User: The target is a CRM domain-containing protein from Bacilli.

Target sequence: MLTGKQKHYLRGLAQTTKPLFQLGKNGLSEAYFEQIEEAIEKRELIKINLLQTTEVTVDELANFLKQHDNRIEIAQKIGRTLVIYKASRKEKYQKISTIVTKLGR

Starting nanobody sequence: QVQLQESGGGLVQAGGSLRLSCAVSGSTSGISAYGWYRQAPGKQREFVASITSRGRTFYRDSVKGRFTISRDNAKNTVYLQMNSLKPEDTAVYYCNALVQSEEDPDGWDRYWGQGTQVTVSS

Backbone model:
Amino acid sequence: MLTGKQKHYLRGLAQTTKPLFQLGKNGLSEAYFEQIEEAIEKRELIKINLLQTTEVTVDELANFLKQHDNRIEIAQKIGRTLVIYKASRKEKYQKISTIVTKLGR
Amino acid sequence: QVQLQESGGGLVQAGGSLRLSCAVSGSTSGISAYGWYRQAPGKQREFVASITSRGRTFYRDSVKGRFTISRDNAKNTVYLQMNSLKPEDTAVYYCNALVQSEEDPDGWDRYWGQGTQVTVSS
Repeated sequence: MLTGKQKHYLRGLAQTTKPLFQLGKNGLSEAYFEQIEEAIEKRELIKINLLQTTEVTVDELANFLKQHDNRIEIAQKIGRTLVIYKASRKEKYQKISTIVTKLGR
Repeated sequence: QVQLQESGGGLVQAGGSLRLSCAVSGSTSGISAYGWYRQAPGKQREFVASITSRGRTFYRDSVKGRFTISRDNAKNTVYLQMNSLKPEDTAVYYCNALVQSEEDPDGWDRYWGQGTQVTVSS
């Protein structure tokens, strides 16, 4: 679970992060999760926009991701945008997580 | 705190059906979703099905059409109806709840039951 300091840092990064994924009419699936998991392993922080065409809420998207991967953390929920964080297991991608860990409790 | 107790596991022949129950007790306000997971010997625990507080359901692809998650809020019970069971469905099945954290509105506390064994014989 992210601390307030960790969230503050991640939210600052998110201000300049372009959305990598959108969620629309097709909704949630294992294939959708797999795409997100592959991307967040490399980027550690990604932004997802919910299109007007989806009936899925931000809370339901966040819940879905957490149910499929307990290591995914929610950095921000605002409007129709979700920002998620996951420390990469591959050392070459551990840039954001290096800082987040130092901000930990 | 939320407490979860699974029941309804057992031995069943392939093609058969089984209904798992998860009795939920304690503070149930703030529960955002329930889930069923399973773990076969020597394998990682894997997602099976979930149901959100709004009633939206999600299923692992290999169980779609065979398994149905549901809940009865009056009885504080979550169910997993398992039809057309296959030997590969053999596992310990766990009930799970995600509860909105009071310390972090963007986070959840996760609670697990103790599990119930399902064995599907060929």

Reply: Every structure here is predicted, and every outcome is computed from those structures rather than measured.

User: Numbering each chain sequentially, the first step is R56L+D106T+G107T+D109E. In the binder's CDR2, R56 contacts target E55, V56 and E60. In CDR3, D106 touches target I74 and salt-bridges K7 and R11, while G107 and D109 make little contact. What happens?

Reply: The variant ranks better and becomes the parent for the next step. T106 hydrogen-bonds to target K7 and R11 and lies against I74 and Q76. T107 meets target M1 and hydrogen-bonds to K7, L56 retains only E60, and E109 has no steady partner. The threonines may suit this partly polar, partly hydrophobic patch, but no single replacement can be credited.

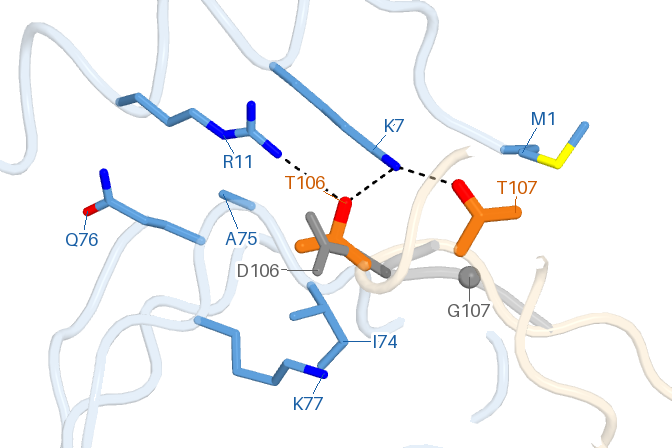
D106T+G107T near target M1, K7 and R11, with old side chains gray, new ones orange and target residues blue. Only one of the repeated predictions is pictured each time, with dashes for its possible hydrogen bonds; the description keeps to bonds found in a majority of the models.

User: In CDR3, L98 rests against N63 and Q67 on a target helix. How does L98I fare?

Reply: It underperforms in silico, so the parent stays. I98 keeps target Q67 but loses N63, perhaps because branching nearer the backbone fits the helix less well.

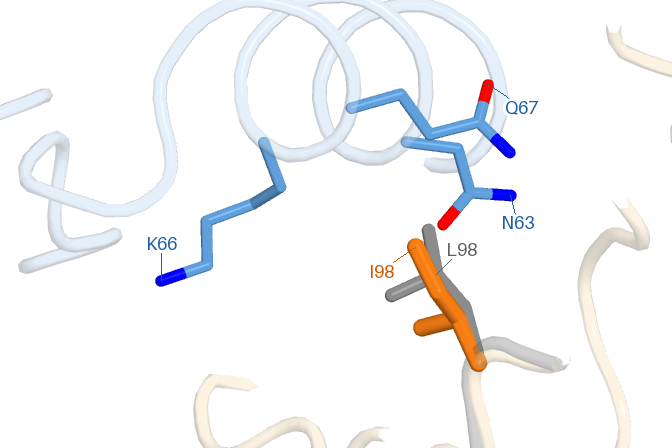
L98I beside target N63, K66 and Q67.

User: What about T106S, where the binder's threonine contacts target K7, R11, I74 and Q76?

Reply: The calculation strongly disfavors it, and T106 remains. Serine holds on to target K7 and I74 but loses R11 and Q76. Threonine's methyl group probably supplies packing and helps orient the hydroxyl.

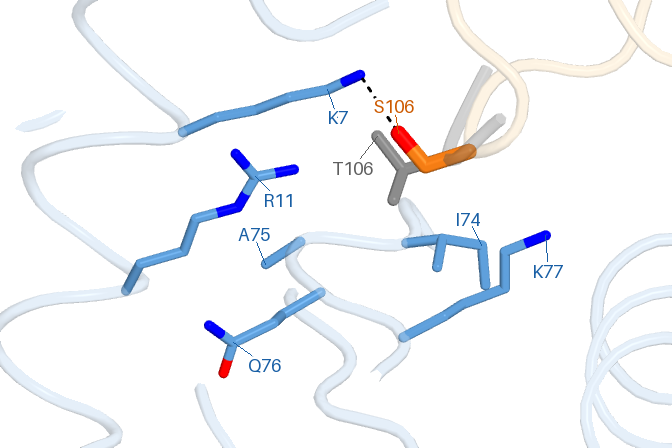
T106S with target K7, R11, I74 and Q76.

User: In CDR3, W108 touches target A62 and I74 and hydrogen-bonds to N63. What does W108Y do?

Reply: It ranks far better and is carried forward. Y108 keeps target A62 and I74, giving up the N63 bond for packing and a hydrogen bond with K77. The backbone of binder P105 also bonds to that lysine. The smaller ring and its hydroxyl may let the loop settle against the target's strand.

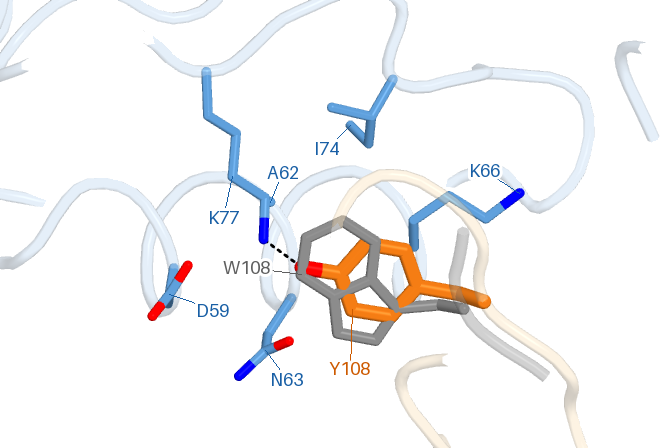
W108Y among target A62, N63, I74 and K77.

User: Next is S32A+R54N+L56G+E109D. In CDR1, S32 hydrogen-bonds to target N63. In CDR2, R54 salt-bridges target E60 and L56 leans on it, while CDR3's E109 only grazes target M1.

Reply: This combination underperforms by a wide margin in silico and is dropped. A32 loses the bonds to target N63, N54 offers E60 a neutral hydrogen bond, and G56 has no steady contact. Binder T52 also loses its bond to E60. Fewer polar links to this helix are a likely cause, though the replacements cannot be separated.

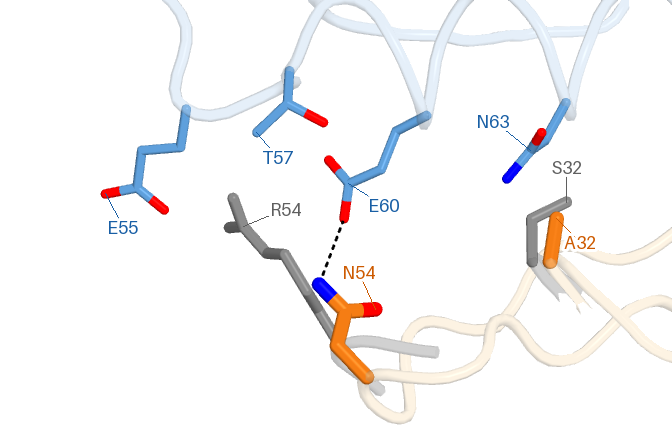
R54N+S32A near target E55, T57, E60 and N63.

User: And R54Y alone, at the binder arginine that pairs with target E60?

Reply: It ranks far worse, so R54 stays. The prediction cannot place this variant reliably, leaving no new contacts to interpret. Losing a positive charge beside an acidic patch is a plausible reason.

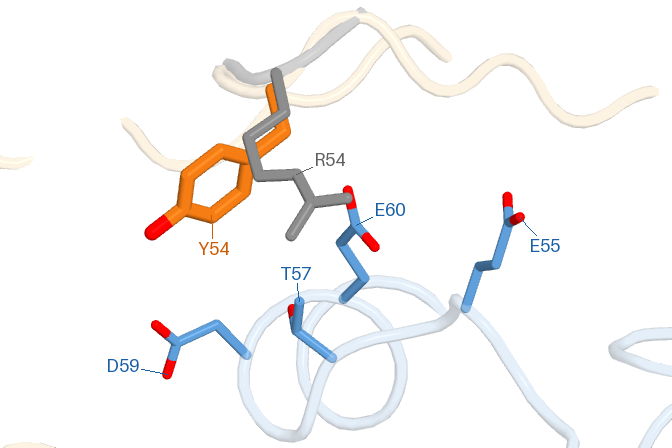
R54Y laid onto the parent's pose, near target E55, D59 and E60.

User: In CDR1, G35 only brushes target Q67. How does G35Y compare?

Reply: It is heavily disfavored by the calculation, and glycine is retained. Y35 lies against target Q67 and bonds to the N63 backbone, but binder F58 loses target S29 and H68. The bulky ring may shift the binder, disturbing contacts elsewhere.

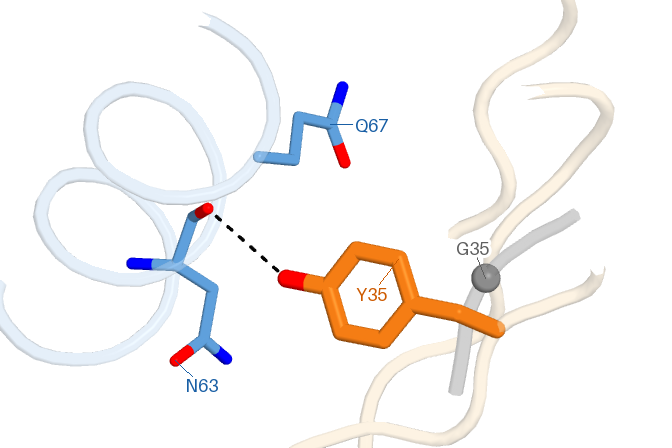
G35Y beside target N63 and Q67.

User: What follows from T106G, given the threonine's bonds to target K7 and R11 and its contact with I74 and Q76?

Reply: The design ranks far below the parent and is set aside. G106 scarcely reaches target K7 and I74. Removing the side chain sacrifices both bonding and packing, and may also loosen the loop.

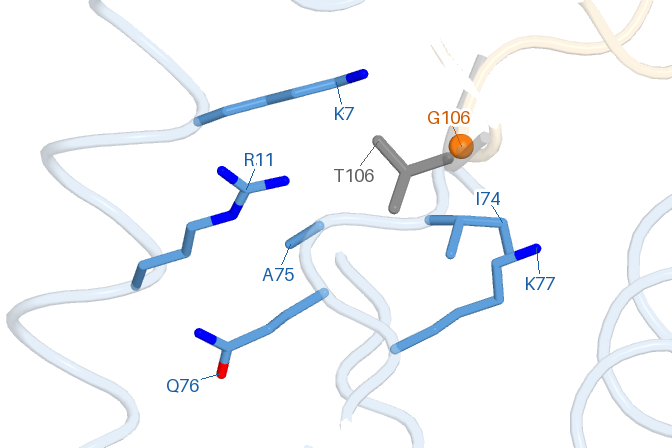
T106G with target K7, R11, I74 and Q76.

User: Binder T107 touches target M1 and hydrogen-bonds to K7. What about T107D?

Reply: The ranking is essentially unchanged, and the parent keeps T107. Aspartate still touches target M1 and now salt-bridges K7, apparently an even trade of polar interactions.

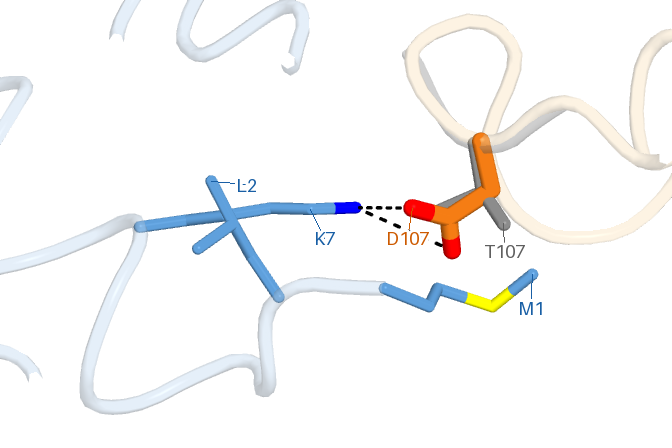
T107D near target M1, L2 and K7.

User: How does S32A+R54Y+P105V+R110Y fare? Binder S32 bonds to target N63, and R54 pairs with E60. In CDR3, the P105 backbone bonds to target K77, and R110 bonds to N70.

Reply: It greatly underperforms in silico and is discarded. No dependable binding arrangement emerges. R54Y had that effect alone and could suffice here, so little can be inferred about the other replacements.

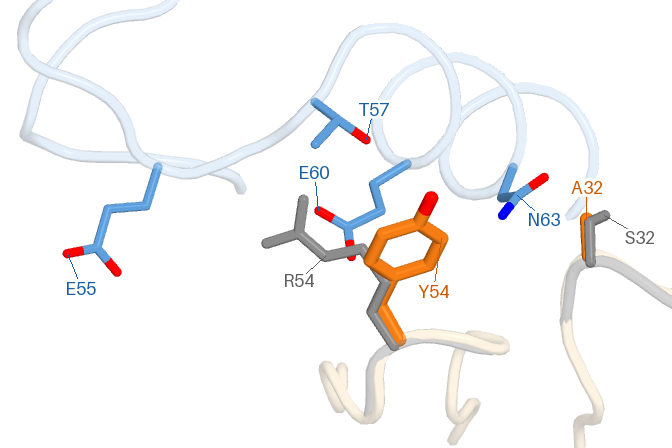
R54Y+S32A laid onto the parent's pose, near target E60 and N63.

User: In CDR3, E103 has no lasting contact with the target. Does E103Y matter?

Reply: It ranks about level with the parent, which stays. Y103 finds no steady partner either, probably because this position lies outside the interface.

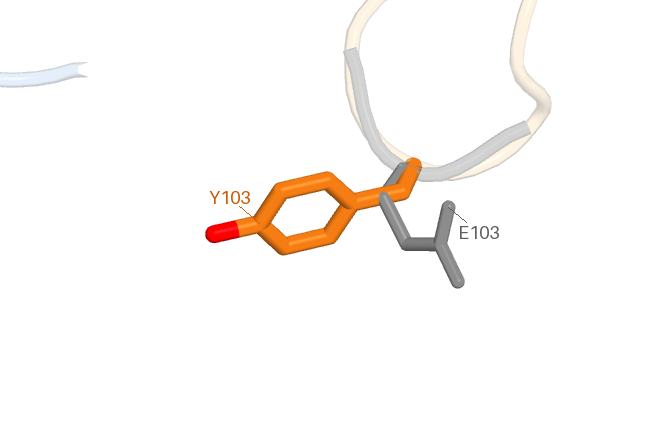
E103Y, with no target residue close enough to be drawn.

User: Binder L98 now rests against target N63 and K66. What happens with L98V?

Reply: The calculation disfavors it, so leucine remains. V98 touches target Q67 instead. Like isoleucine, valine branches near the backbone and loses N63, suggesting that leucine's shape and reach suit this site.

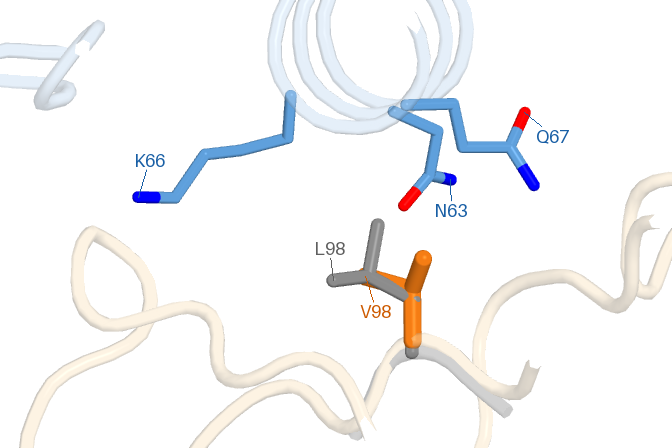
L98V beside target N63, K66 and Q67.

User: Next is Y34F+T52S+L56V+T106V. In CDR1, Y34 grazes target Q67. CDR2's T52 and L56 contact target E60, and CDR3's T106 engages target K7, R11, I74 and Q76.

Reply: This step ranks worse and is not kept. F34, S52 and V56 preserve their predecessors' contacts. V106 sits against target I74, Q76 and K77 without bonding to K7 or R11, and binder T107 also loses its K7 bond. The missing hydroxyl at 106 is a likely contributor, though it is not isolated here.

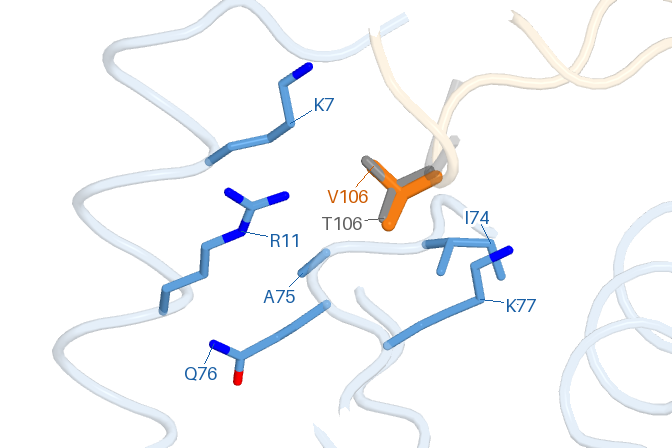
T106V among target K7, R11, I74, Q76 and K77.

User: And T106H, replacing that same threonine between target K7, R11, I74 and Q76?

Reply: Histidine underperforms in silico, leaving T106 in place. It contacts target I74, Q76 and K77 and bonds to R11 and the K77 backbone, but loses K7. Threonine's advantage seems to be bonding to both basic residues while also fitting against the strand.

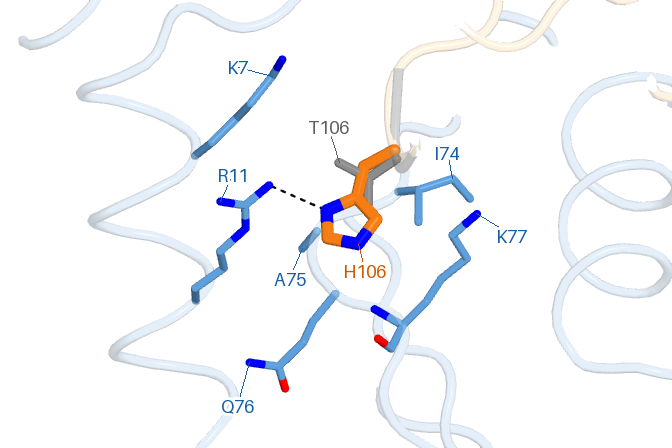
T106H among target K7, R11, I74, Q76 and K77.

User: What does T52S+P105S+R110N do? Binder T52 hydrogen-bonds to target E60, the P105 backbone to target K77, and R110 to target N70.

Reply: It outperforms the parent in silico and takes its place. S52, S105 and N110 preserve those bonds. Elsewhere, binder R54 gains contact with target T57, and binder Q100 bonds to target D59. The loops may settle differently, but contacts at the replaced positions do not explain the gain.

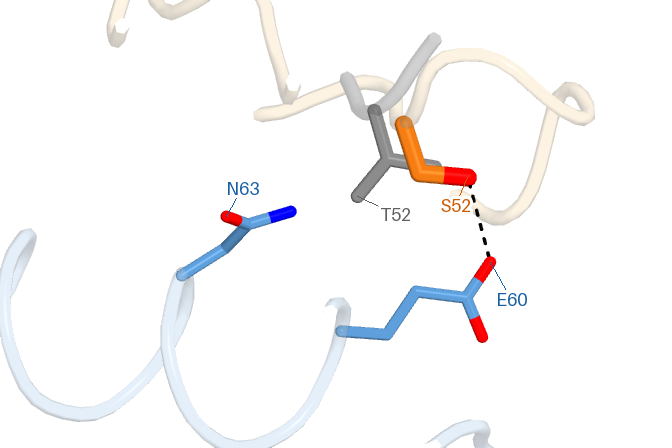
T52S near target E60 and N63.

User: How about S52T+F58L+E103Y? Binder S52 bonds to target E60, CDR2's F58 lies against target L28, S29, F64 and H68, and binder E103 has no steady partner.

Reply: It is disfavored by the calculation, and the parent stands. T52 keeps target E60 and Y103 stays unengaged, while L58 retains target L28 and F64 but loses S29 and H68. Since E103Y was neutral earlier, the lost aromatic ring is a likely cause, although S52T may contribute.

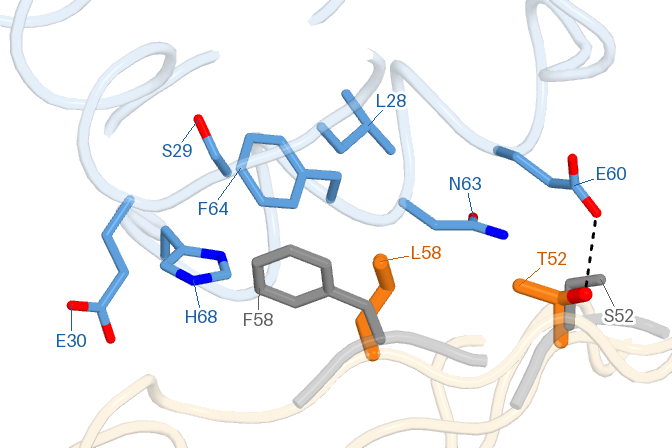
F58L+S52T with target L28, S29, E60, F64 and H68.

User: Which design is best overall, and what does this target want from a binder?

Reply: The best carries T52S+R56L+P105S+D106T+G107T+W108Y+D109E+R110N. It ranks far better than the start, with a confidently predicted interface.

Its sequence: QVQLQESGGGLVQAGGSLRLSCAVSGSTSGISAYGWYRQAPGKQREFVASISSRGLTFYRDSVKGRFTISRDNAKNTVYLQMNSLKPEDTAVYYCNALVQSEEDSTTYENYWGQGTQVTVSS

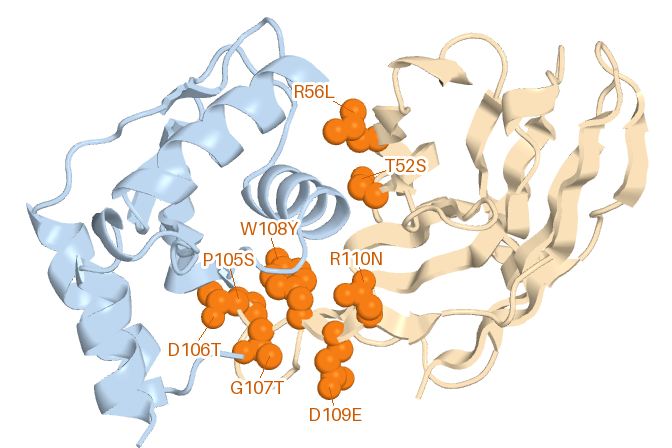
The whole final complex, with the target pale blue, the binder pale orange and side chains that differ from the start as orange spheres.

The predictions favor a CDR3 that combines packing with hydrogen bonds to the target's basic residues. Threonine at 106 links target K7 and R11 while resting on the strand at I74 and Q76, and tyrosine at 108 reaches target A62, I74 and K77. Binder position 107 accepts threonine or aspartate beside target K7.

Along the target helix, the favored binder has arginine at 54 and a small hydroxyl side chain at 52 facing target E60, with S32 and L98 meeting target N63. Its aromatic F58 covers target L28, F64 and H68. Support for positions 32, 52 and 58 comes only from combined replacements.

The predictions argue against tyrosine at binder positions 35 or 54, isoleucine or valine at 98, and replacements at 106 that give up either threonine's packing or its bonds to target K7 and R11.